# Recognition of a Sphingobacterium response regulator by a minibinder

The surface covered by the binder lay mainly along one helix of its target, a response regulator transcription factor from Sphingobacterium. Basic side chains marked one end, a hydrophobic patch of alanine, isoleucine and leucine filled the middle, and a neighbouring loop offered hydrogen bonds.

Target sequence: MEKVNIAIISNVRKLRCAYRILFDQDAQSPARIVLEGPSIETFGGKIDSLGKIDFLFLDYRLVLNNTALFFSLLNDYFPRTPIFLIVDKQHFKEAQRCTNYIKAFLSTDLHPAQLFSSIRETAKCHSYF

Starting binder, 89 residues: MSLRERAYERAKDFFGEDDDFDEIDLVVSFILEKKARNSPSEILEEDFDELVEEFKKILKEFFGDEGSTIEVYALVRYAVDFLKEEEEE

Co-folded model of the target and the binder:
């Protein structure tokens, strides 16, 4: 069973580290973090030298001020990559403006087993479905 | 080097030297107390949900913010796995 390759973009280092620990240290993990950083610009020439990125985990804080512009830029870096938007419960209503750009929301209060199930289910769904 | 100092040095590889130092010390202390009660060292995967909820209460008391489930689960996982590795040596 092949693990899913995840890129994570978040200006919150503690959050990036938490996902890395969960994916690296849980035997049930369906994924690994292969790219991480605080902003999309830090990945400039690096993306071409990396393997395939299956999913993008994106912190909601990065997209609220210029939502359409940011997702357009993101599409240039990660074309056709499903985007999961990381959001806490207090800001979920604010993040709703992103709904049409993303595959799903990921609550920071989601249980790790539910996180893992979401990743597995998305990985099973391919094209047209 | 003390156990706490080793836990801290290991955590710098994951968390860096940022503003979460007290949380690392706190979670290691919490797990050590649990291991002492449940001697020996038998923290199972099924115990994690209770440990996370207990540690959230501790975080709220010390820092006024219990943190998110993802972050707290990661802290507890880190501490448990670190202490298991230390026992095997």
């Amino acid at each position: 069973m092949e693990k899913v390759n995840i890129a994570i973009i978040s200006n919150v280092r503690k959050l990036r580290c938490a996902y890395r620990i969960l994916f690296d240290q849980d035997a049930q993990s369906p994924a690994r973090i292969v790219l991480e950083g605080p902003s999309i610009e830090t990945f400039g020439g690096k993306i071409d030298s990396l393997g395939k990125i299956d999913f993008l985990f994106l912190d909601y804080r990065l997209v609220l001020n210029n939502t359409a512009l940011f997702f357009s830029l993101l599409n240039d870096y990660f074309p056709r990559t499903p985007i999961f938007l990381i959001v806490d419960k207090q800001h979920f209503k604010e993040a709703q403006r992103c709904t049409n750009y993303i595959k799903a929301f990921l609550s920071t209060d989601l249980h790790p087993a539910q996180l893992f199930s979401s990743i597995r289910e998305t990985a099973k769904c391919h094209s047209y479905f | 080097m003390s156990l706490r100092e080793r836990a801290y040095e290991r955590a710098k590889d994951f968390f860096g030297e940022d503003d979460d130092f007290d949380e690392i010390d706190l979670v290691v202390s919490f797990i050590l107390e649990k291991k002492a009660r449940n001697s020996p060292s038998e923290i199972l995967e099924e115990d994690f949900d209770e440990l996370v909820e207990e540690f959230k209460k501790i975080l709220k008391e010390f820092f006024g913010d219990e943190g998110s489930t993802i972050e707290v689960y990661a802290l507890v996982r880190y501490a448990v796995d670190f202490l298991k590795e230390e026992e095997e040596e």

All interfaces were modelled, and effects on binding were predicted from them rather than measured.

Initially, Ile70, Tyr73, Ala74 and Arg77 of the binder's fifth helix covered the patch formed by target Ala18, Ile21 and Leu22. Binder Phe14 and Phe15 approached from the first helix, and binder Glu23 formed a salt bridge with target Lys14. Below, residues belong to the binder unless assigned to the target, and the working design is the best found up to that point.

## 1. Mutant L83I

Once L83I was made, the binder was predicted to grip about as tightly as the starting design. Neither side chain at this fifth-helix position made steady contact with the target, and leucine was retained.

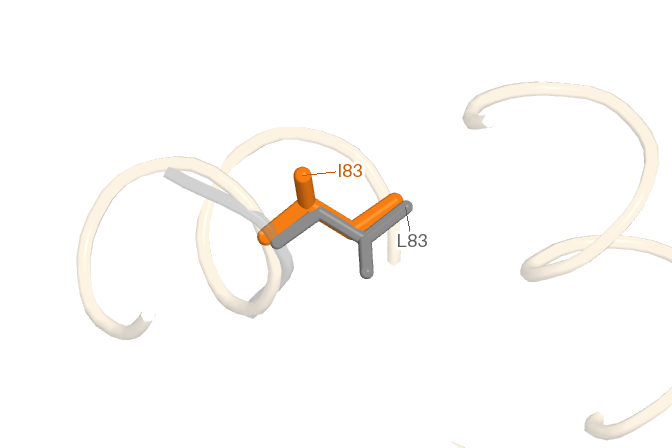
L83I, with no target residue near enough to draw; close-ups show old side chains in gray, new ones in orange and target residues in blue. Throughout, dashed lines are the polar contacts of just the one model drawn; a bond that most other predictions lack is treated as absent in the text.

## 2. Mutant D20Y, E23Y, T69D, I70V

The predicted consequence of D20Y, E23Y, T69D and I70V was much weaker binding. Tyr23 lost the salt bridge to target Lys14, while Asp69 kept its backbone hydrogen bonds but put negative charge beside target Asp109. Tyr20 and Val70 kept their predecessors' partners, suggesting a mainly electrostatic penalty.

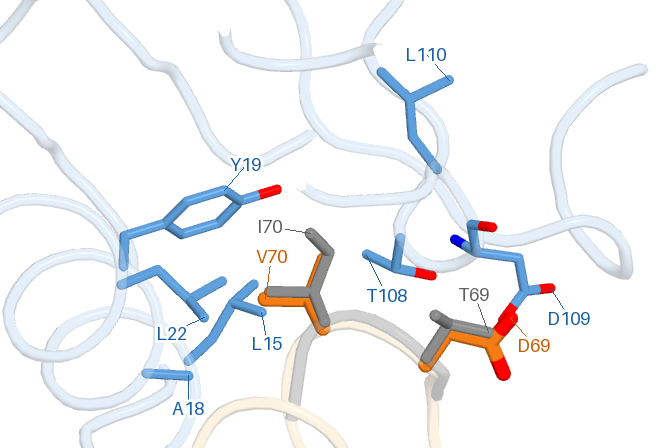
I70V and T69D near target Tyr19, Leu22, Thr108 and Asp109.

## 3. Mutant D18E

Consider D18E, which tended to leave predicted binding alone. This loop residue only grazed target Arg13, with or without the extra methylene, and the mutation was not kept.

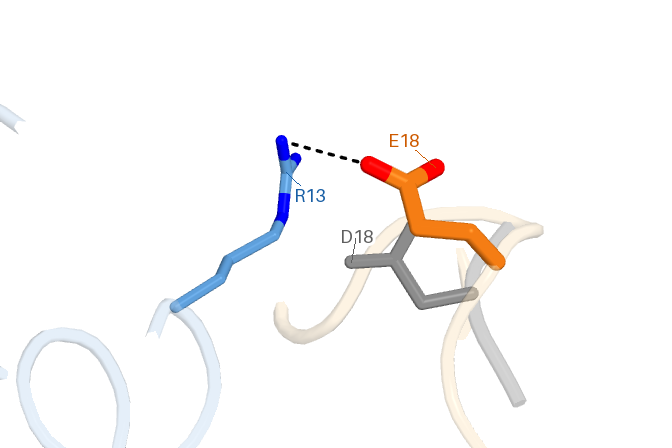
D18E beside target Arg13.

## 4. Mutant D20W

With D20W in place, the modelled grip was about that of the working design. The loop tryptophan lay against target Lys14, as aspartate had, and also reached target Ala18. The added contact brought no evident benefit, so aspartate stayed.

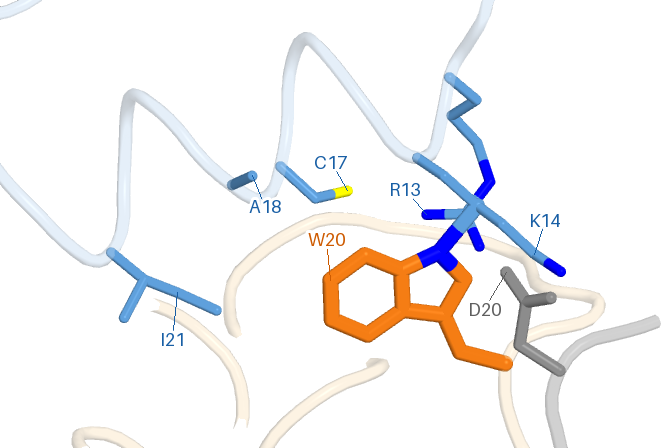
D20W with target Arg13, Lys14, Cys17 and Ala18.

## 5. Mutant F14Q, E23L, T69H, I70L

The computed consequence of F14Q, E23L, T69H and I70L was greatly weakened binding. All four positions had touched the target: Phe14 and Glu23 at its helix, Thr69 and Ile70 through backbone hydrogen bonds to its Thr108. The mutant could not be placed reliably, so its contacts offered no explanation.

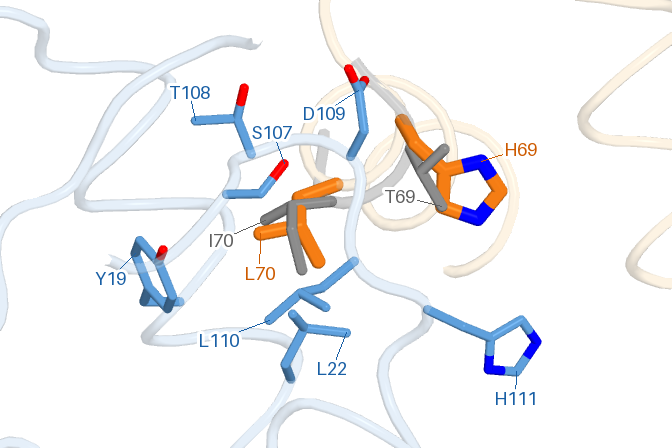
I70L and T69H near target Tyr19, Leu22, Thr108 and Asp109.

## 6. Mutant F14W, D20S, D49K, E71K

Consider F14W, D20S, D49K and E71K, which together worsened predicted binding sharply. Trp14 extended to target Gln25, but Lys49 lost a hydrogen bond to target His111, and Glu23 parted from target Lys14. New salt bridges elsewhere apparently did not compensate. Removing three acids may have suited this partly basic surface poorly.

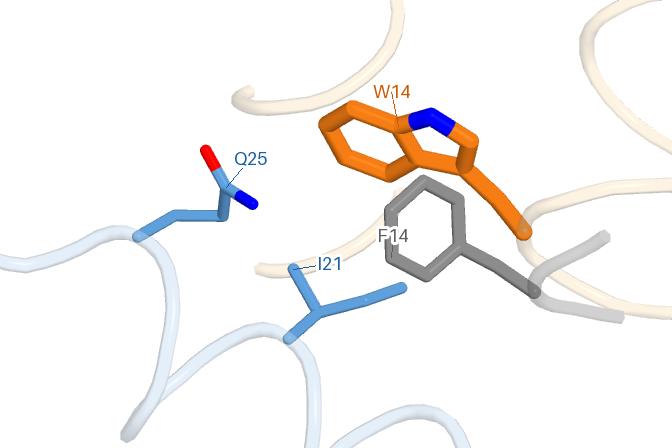
F14W with target Ile21 and Gln25.

## 7. Mutant A74I

Once A74I was made, the binder was expected to grip more loosely. Isoleucine met the same hydrophobic patch as alanine, but Thr69 and Ile70 lost backbone hydrogen bonds to target Asp109 and Thr108, respectively. The branched side chain may have levered the helix away from that loop.

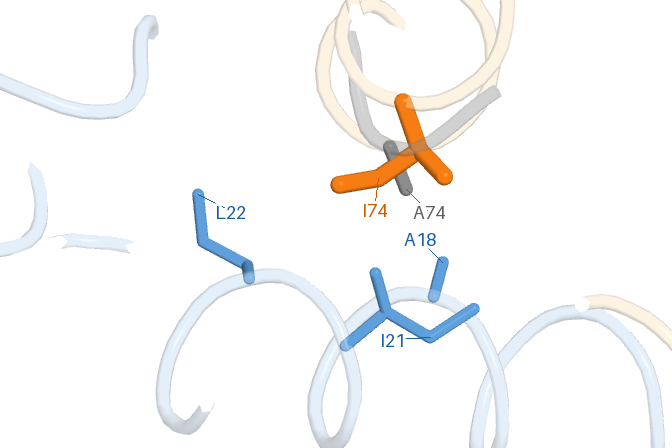
A74I against target Ala18, Ile21 and Leu22.

## 8. Mutant S29D, E71F, R77I, Y78F

The predicted consequence of S29D, E71F, R77I and Y78F was stronger binding, and this mutant replaced the start as the working design. Where Glu71 had only brushed the surface, Phe71 rested on target Lys14 and Ala18. Ile77 gave up arginine's salt bridge to target Asp26 but added contact with target Leu22. Asp29 and Phe78 had no steady partners.

The binder also shifted, bringing Asp19 and Phe21 to target Arg13 and separating Glu45 from the like-charged target Asp26, while Thr69 lost its backbone bond to target Thr108. Fuller hydrophobic coverage plausibly helped, although no single mutation could be credited.

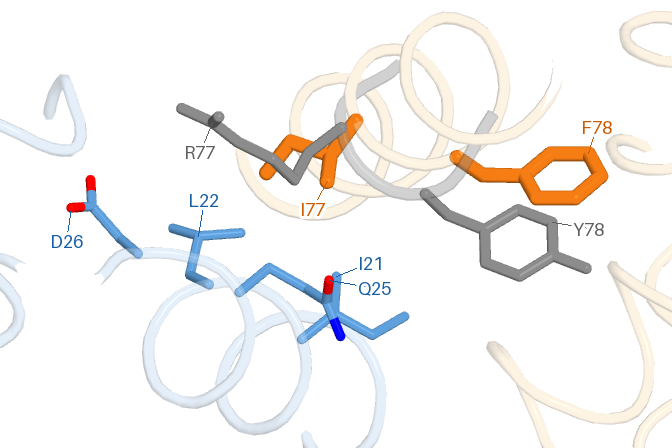
R77I and Y78F near target Ile21, Leu22, Gln25 and Asp26.

## 9. Mutant F14M, F15Y, E23Y, D49K

Consider F14M, F15Y, E23Y and D49K, which left modelled binding far below that of the new working design. Met14 kept contact with target Ile21 but not target Arg20 or Gln25. The salt bridges to target Arg13 and Lys14 and the hydrogen bond to target His111 also disappeared, probably outweighing the backbone bonds that Thr69 regained.

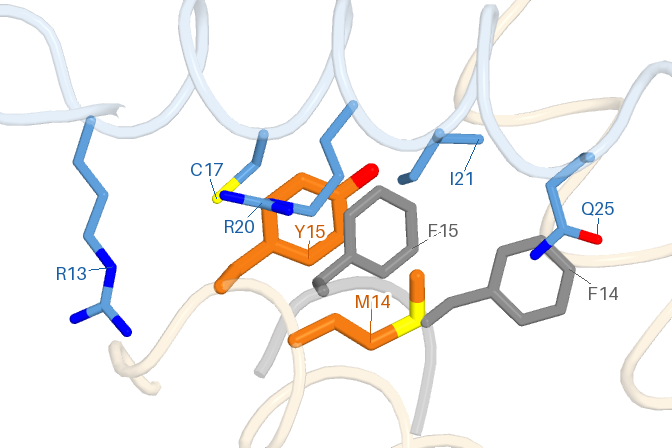
F15Y and F14M with target Arg13, Cys17, Arg20 and Ile21.

## 10. Mutant D19R, E23K, D49E, A74N

After D19R, E23K, D49E and A74N, the predicted grip was far looser. The two charge reversals abolished the salt bridges to target Arg13 and Lys14, whereas Glu49 still bonded to target His111. Asn74 found a hydrogen bond to the backbone of target Ala18, though its polar amide may have suited the hydrophobic patch poorly.

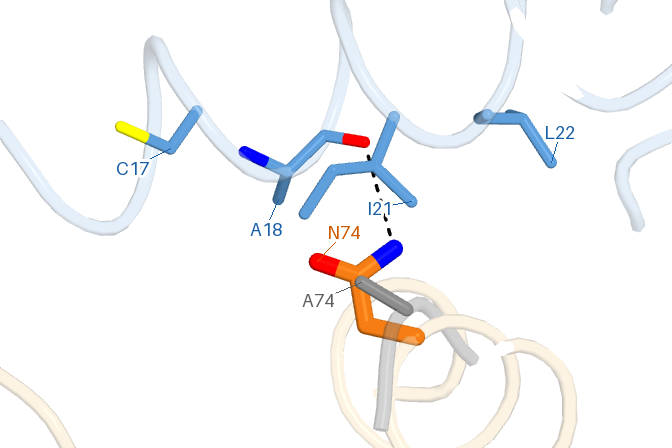
A74N beside target Cys17, Ala18, Ile21 and Leu22.

## 11. Mutant F15Y, D19P, E23R, Y73R

The computed result of F15Y, D19P, E23R and Y73R was much weaker binding. The binder moved, and again both salt bridges at the basic end were lost. Tyr15 no longer covered target Ile21, and Arg73 kept target Pro112 but left target His111, so poorer packing may have compounded the loss.

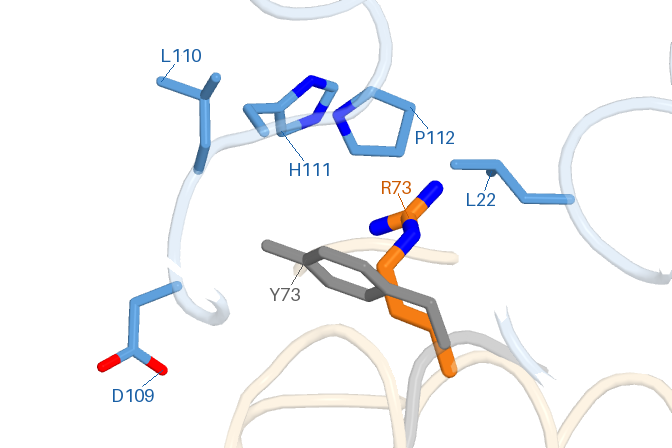
Y73R near target Leu22, His111 and Pro112.

## 12. Mutant D81S

Consider D81S, which improved predicted binding and was carried into the working design. It removed a negative charge from the fifth helix, but neither aspartate nor serine steadily touched the target. The contacts did not explain the gain.

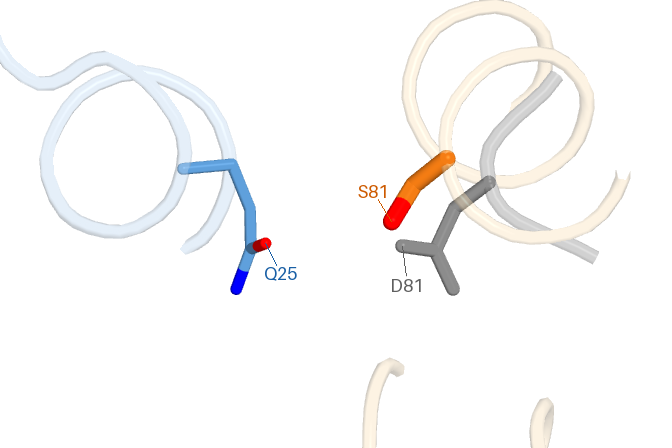
D81S with target Gln25.

## 13. Mutant F15K, F21V, E23P, F71L

Once F15K, F21V, E23P and F71L were made, the expected grip was far looser. Lys15 left target Cys17 and Ile21, Val21 lost the aromatic ring's contacts with target Arg13, Lys14 and Cys17, and Pro23 could form no salt bridge. Leu71 kept phenylalanine's partners, making the other three mutations likelier causes.

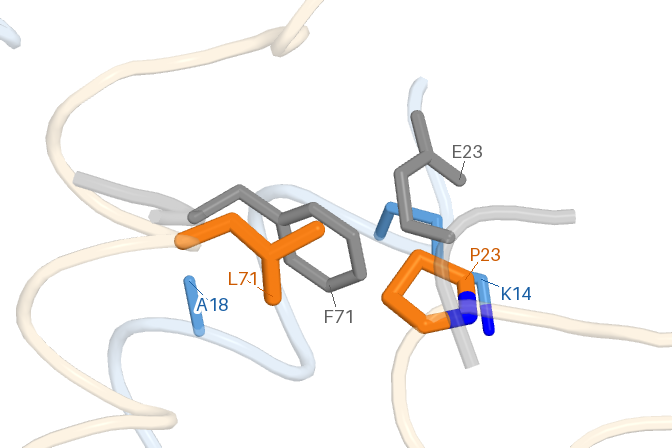
F71L and E23P beside target Lys14 and Ala18.

## 14. Mutant F71E, Y73F, A74L, I77F

The modelled consequence of F71E, Y73F, A74L and I77F was greatly weakened binding. Glu71 gained a salt bridge to target Lys14, and Phe73 and Leu74 reached target Leu22. However, Phe77 touched only target Gln25, and Phe15 lost target Cys17 and Ile21. Extra bulk at the centre may have displaced the surrounding packing.

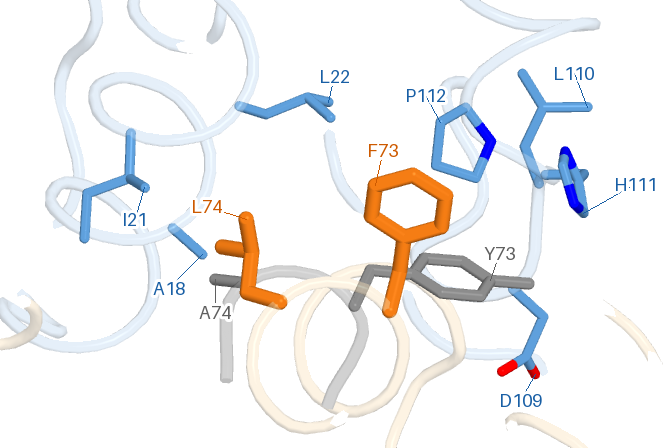
Y73F and A74L with target Ala18, Ile21, Leu22 and His111.

## 15. Mutant D18P, D19E, F21Y, E23D

Consider D18P, D19E, F21Y and E23D, which worsened predicted binding. The shorter Asp23 still paired with target Lys14, and position 18 remained marginal. Glu19, despite its charge, lost the salt bridge to target Arg13, and Tyr21 made no lasting contact. The loop's fit seemed to depend on geometry as well as chemistry.

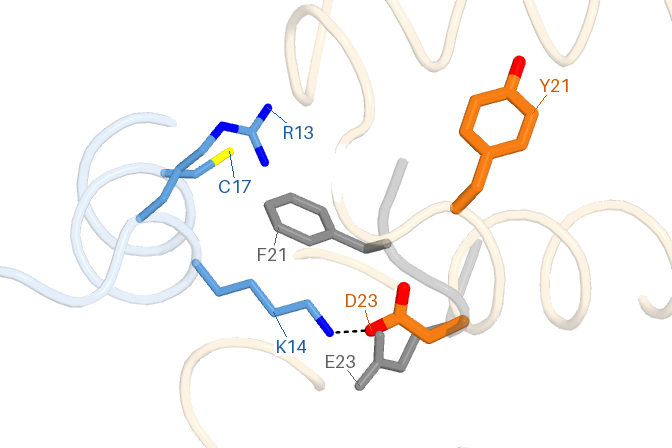
F21Y and E23D near target Arg13, Lys14 and Cys17.

## 16. Mutant F14T, F15A, F71Y, Y73M

With F14T, F15A, F71Y and Y73M, the binder was predicted to hold far more loosely. Tyr71 and Met73 kept the existing partners, but Thr14 lost target Arg20 and Gln25 while gaining target Asp24, and Ala15 fell short of target Ile21. Shrinking both first-helix rings was a plausible cause, though Asp49 also lost its hydrogen bond to target His111.

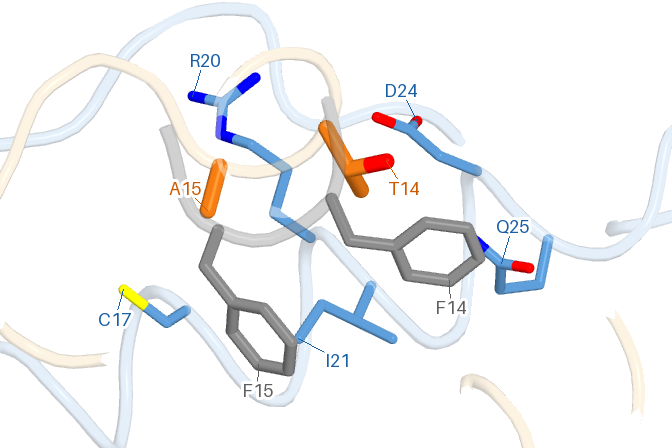
F14T and F15A near target Cys17, Arg20, Ile21 and Asp24, with the old binder laid onto the new pose.

## 17. Mutant A74G

The predicted consequence of A74G was much weaker binding. Without the methyl group, position 74 left target Ala18 and scarcely reached target Ile21, while Ile70 and Ile77 each lost a hydrophobic contact. Glycine probably left a cavity and may also have loosened the helix.

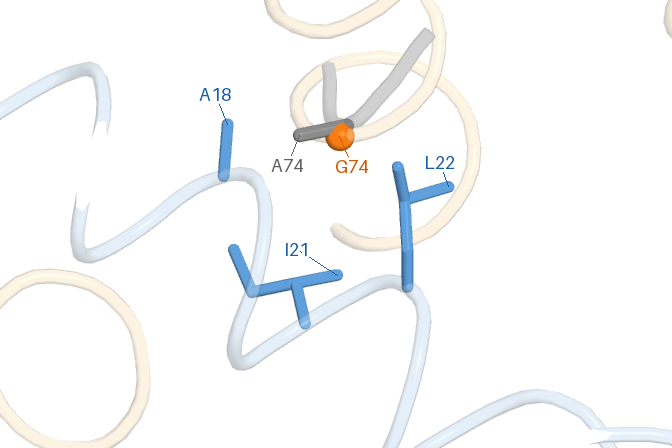
A74G opposite target Ala18, Ile21 and Leu22.

## What this surface asks of a binder

The best design was mutant 12, carrying S29D, E71F, R77I, Y78F and D81S. It was predicted to bind far better than the start, through a confidently modelled interface.

Final binder: MSLRERAYERAKDFFGEDDDFDEIDLVVDFILEKKARNSPSEILEEDFDELVEEFKKILKEFFGDEGSTIFVYALVIFAVSFLKEEEEE

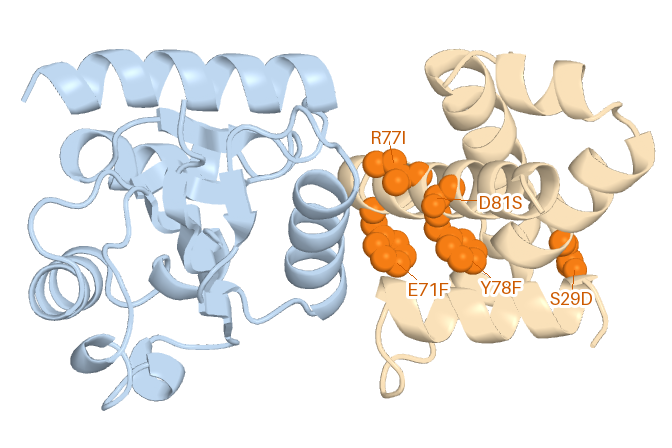
The final complex, with the target pale blue, the binder pale orange and side chains that differ from the start as orange spheres.

The predictions favored a hydrophobic helical face, with Ile70, Phe71 and Ile77 surrounding Ala74 over target Ala18, Ile21 and Leu22. Single mutations showed the importance of size at position 74, where alanine outperformed both glycine and isoleucine. They also favored serine over aspartate at 81, for no visible reason.

The remaining preferences rested on combined mutations and were less certain. Phenylalanines at 14, 15 and 21 extended the packing along the target helix, and the acids Asp19 and Glu23 matched target Arg13 and Lys14. At the target loop, Asp49, Thr69 and the Ile70 backbone supplied hydrogen bonds, while the Tyr73 ring covered target His111 and Pro112.

The predictions argued against removing or reversing those acids, placing an acid at 69 beside target Asp109, shrinking the first-helix rings, or crowding the central patch.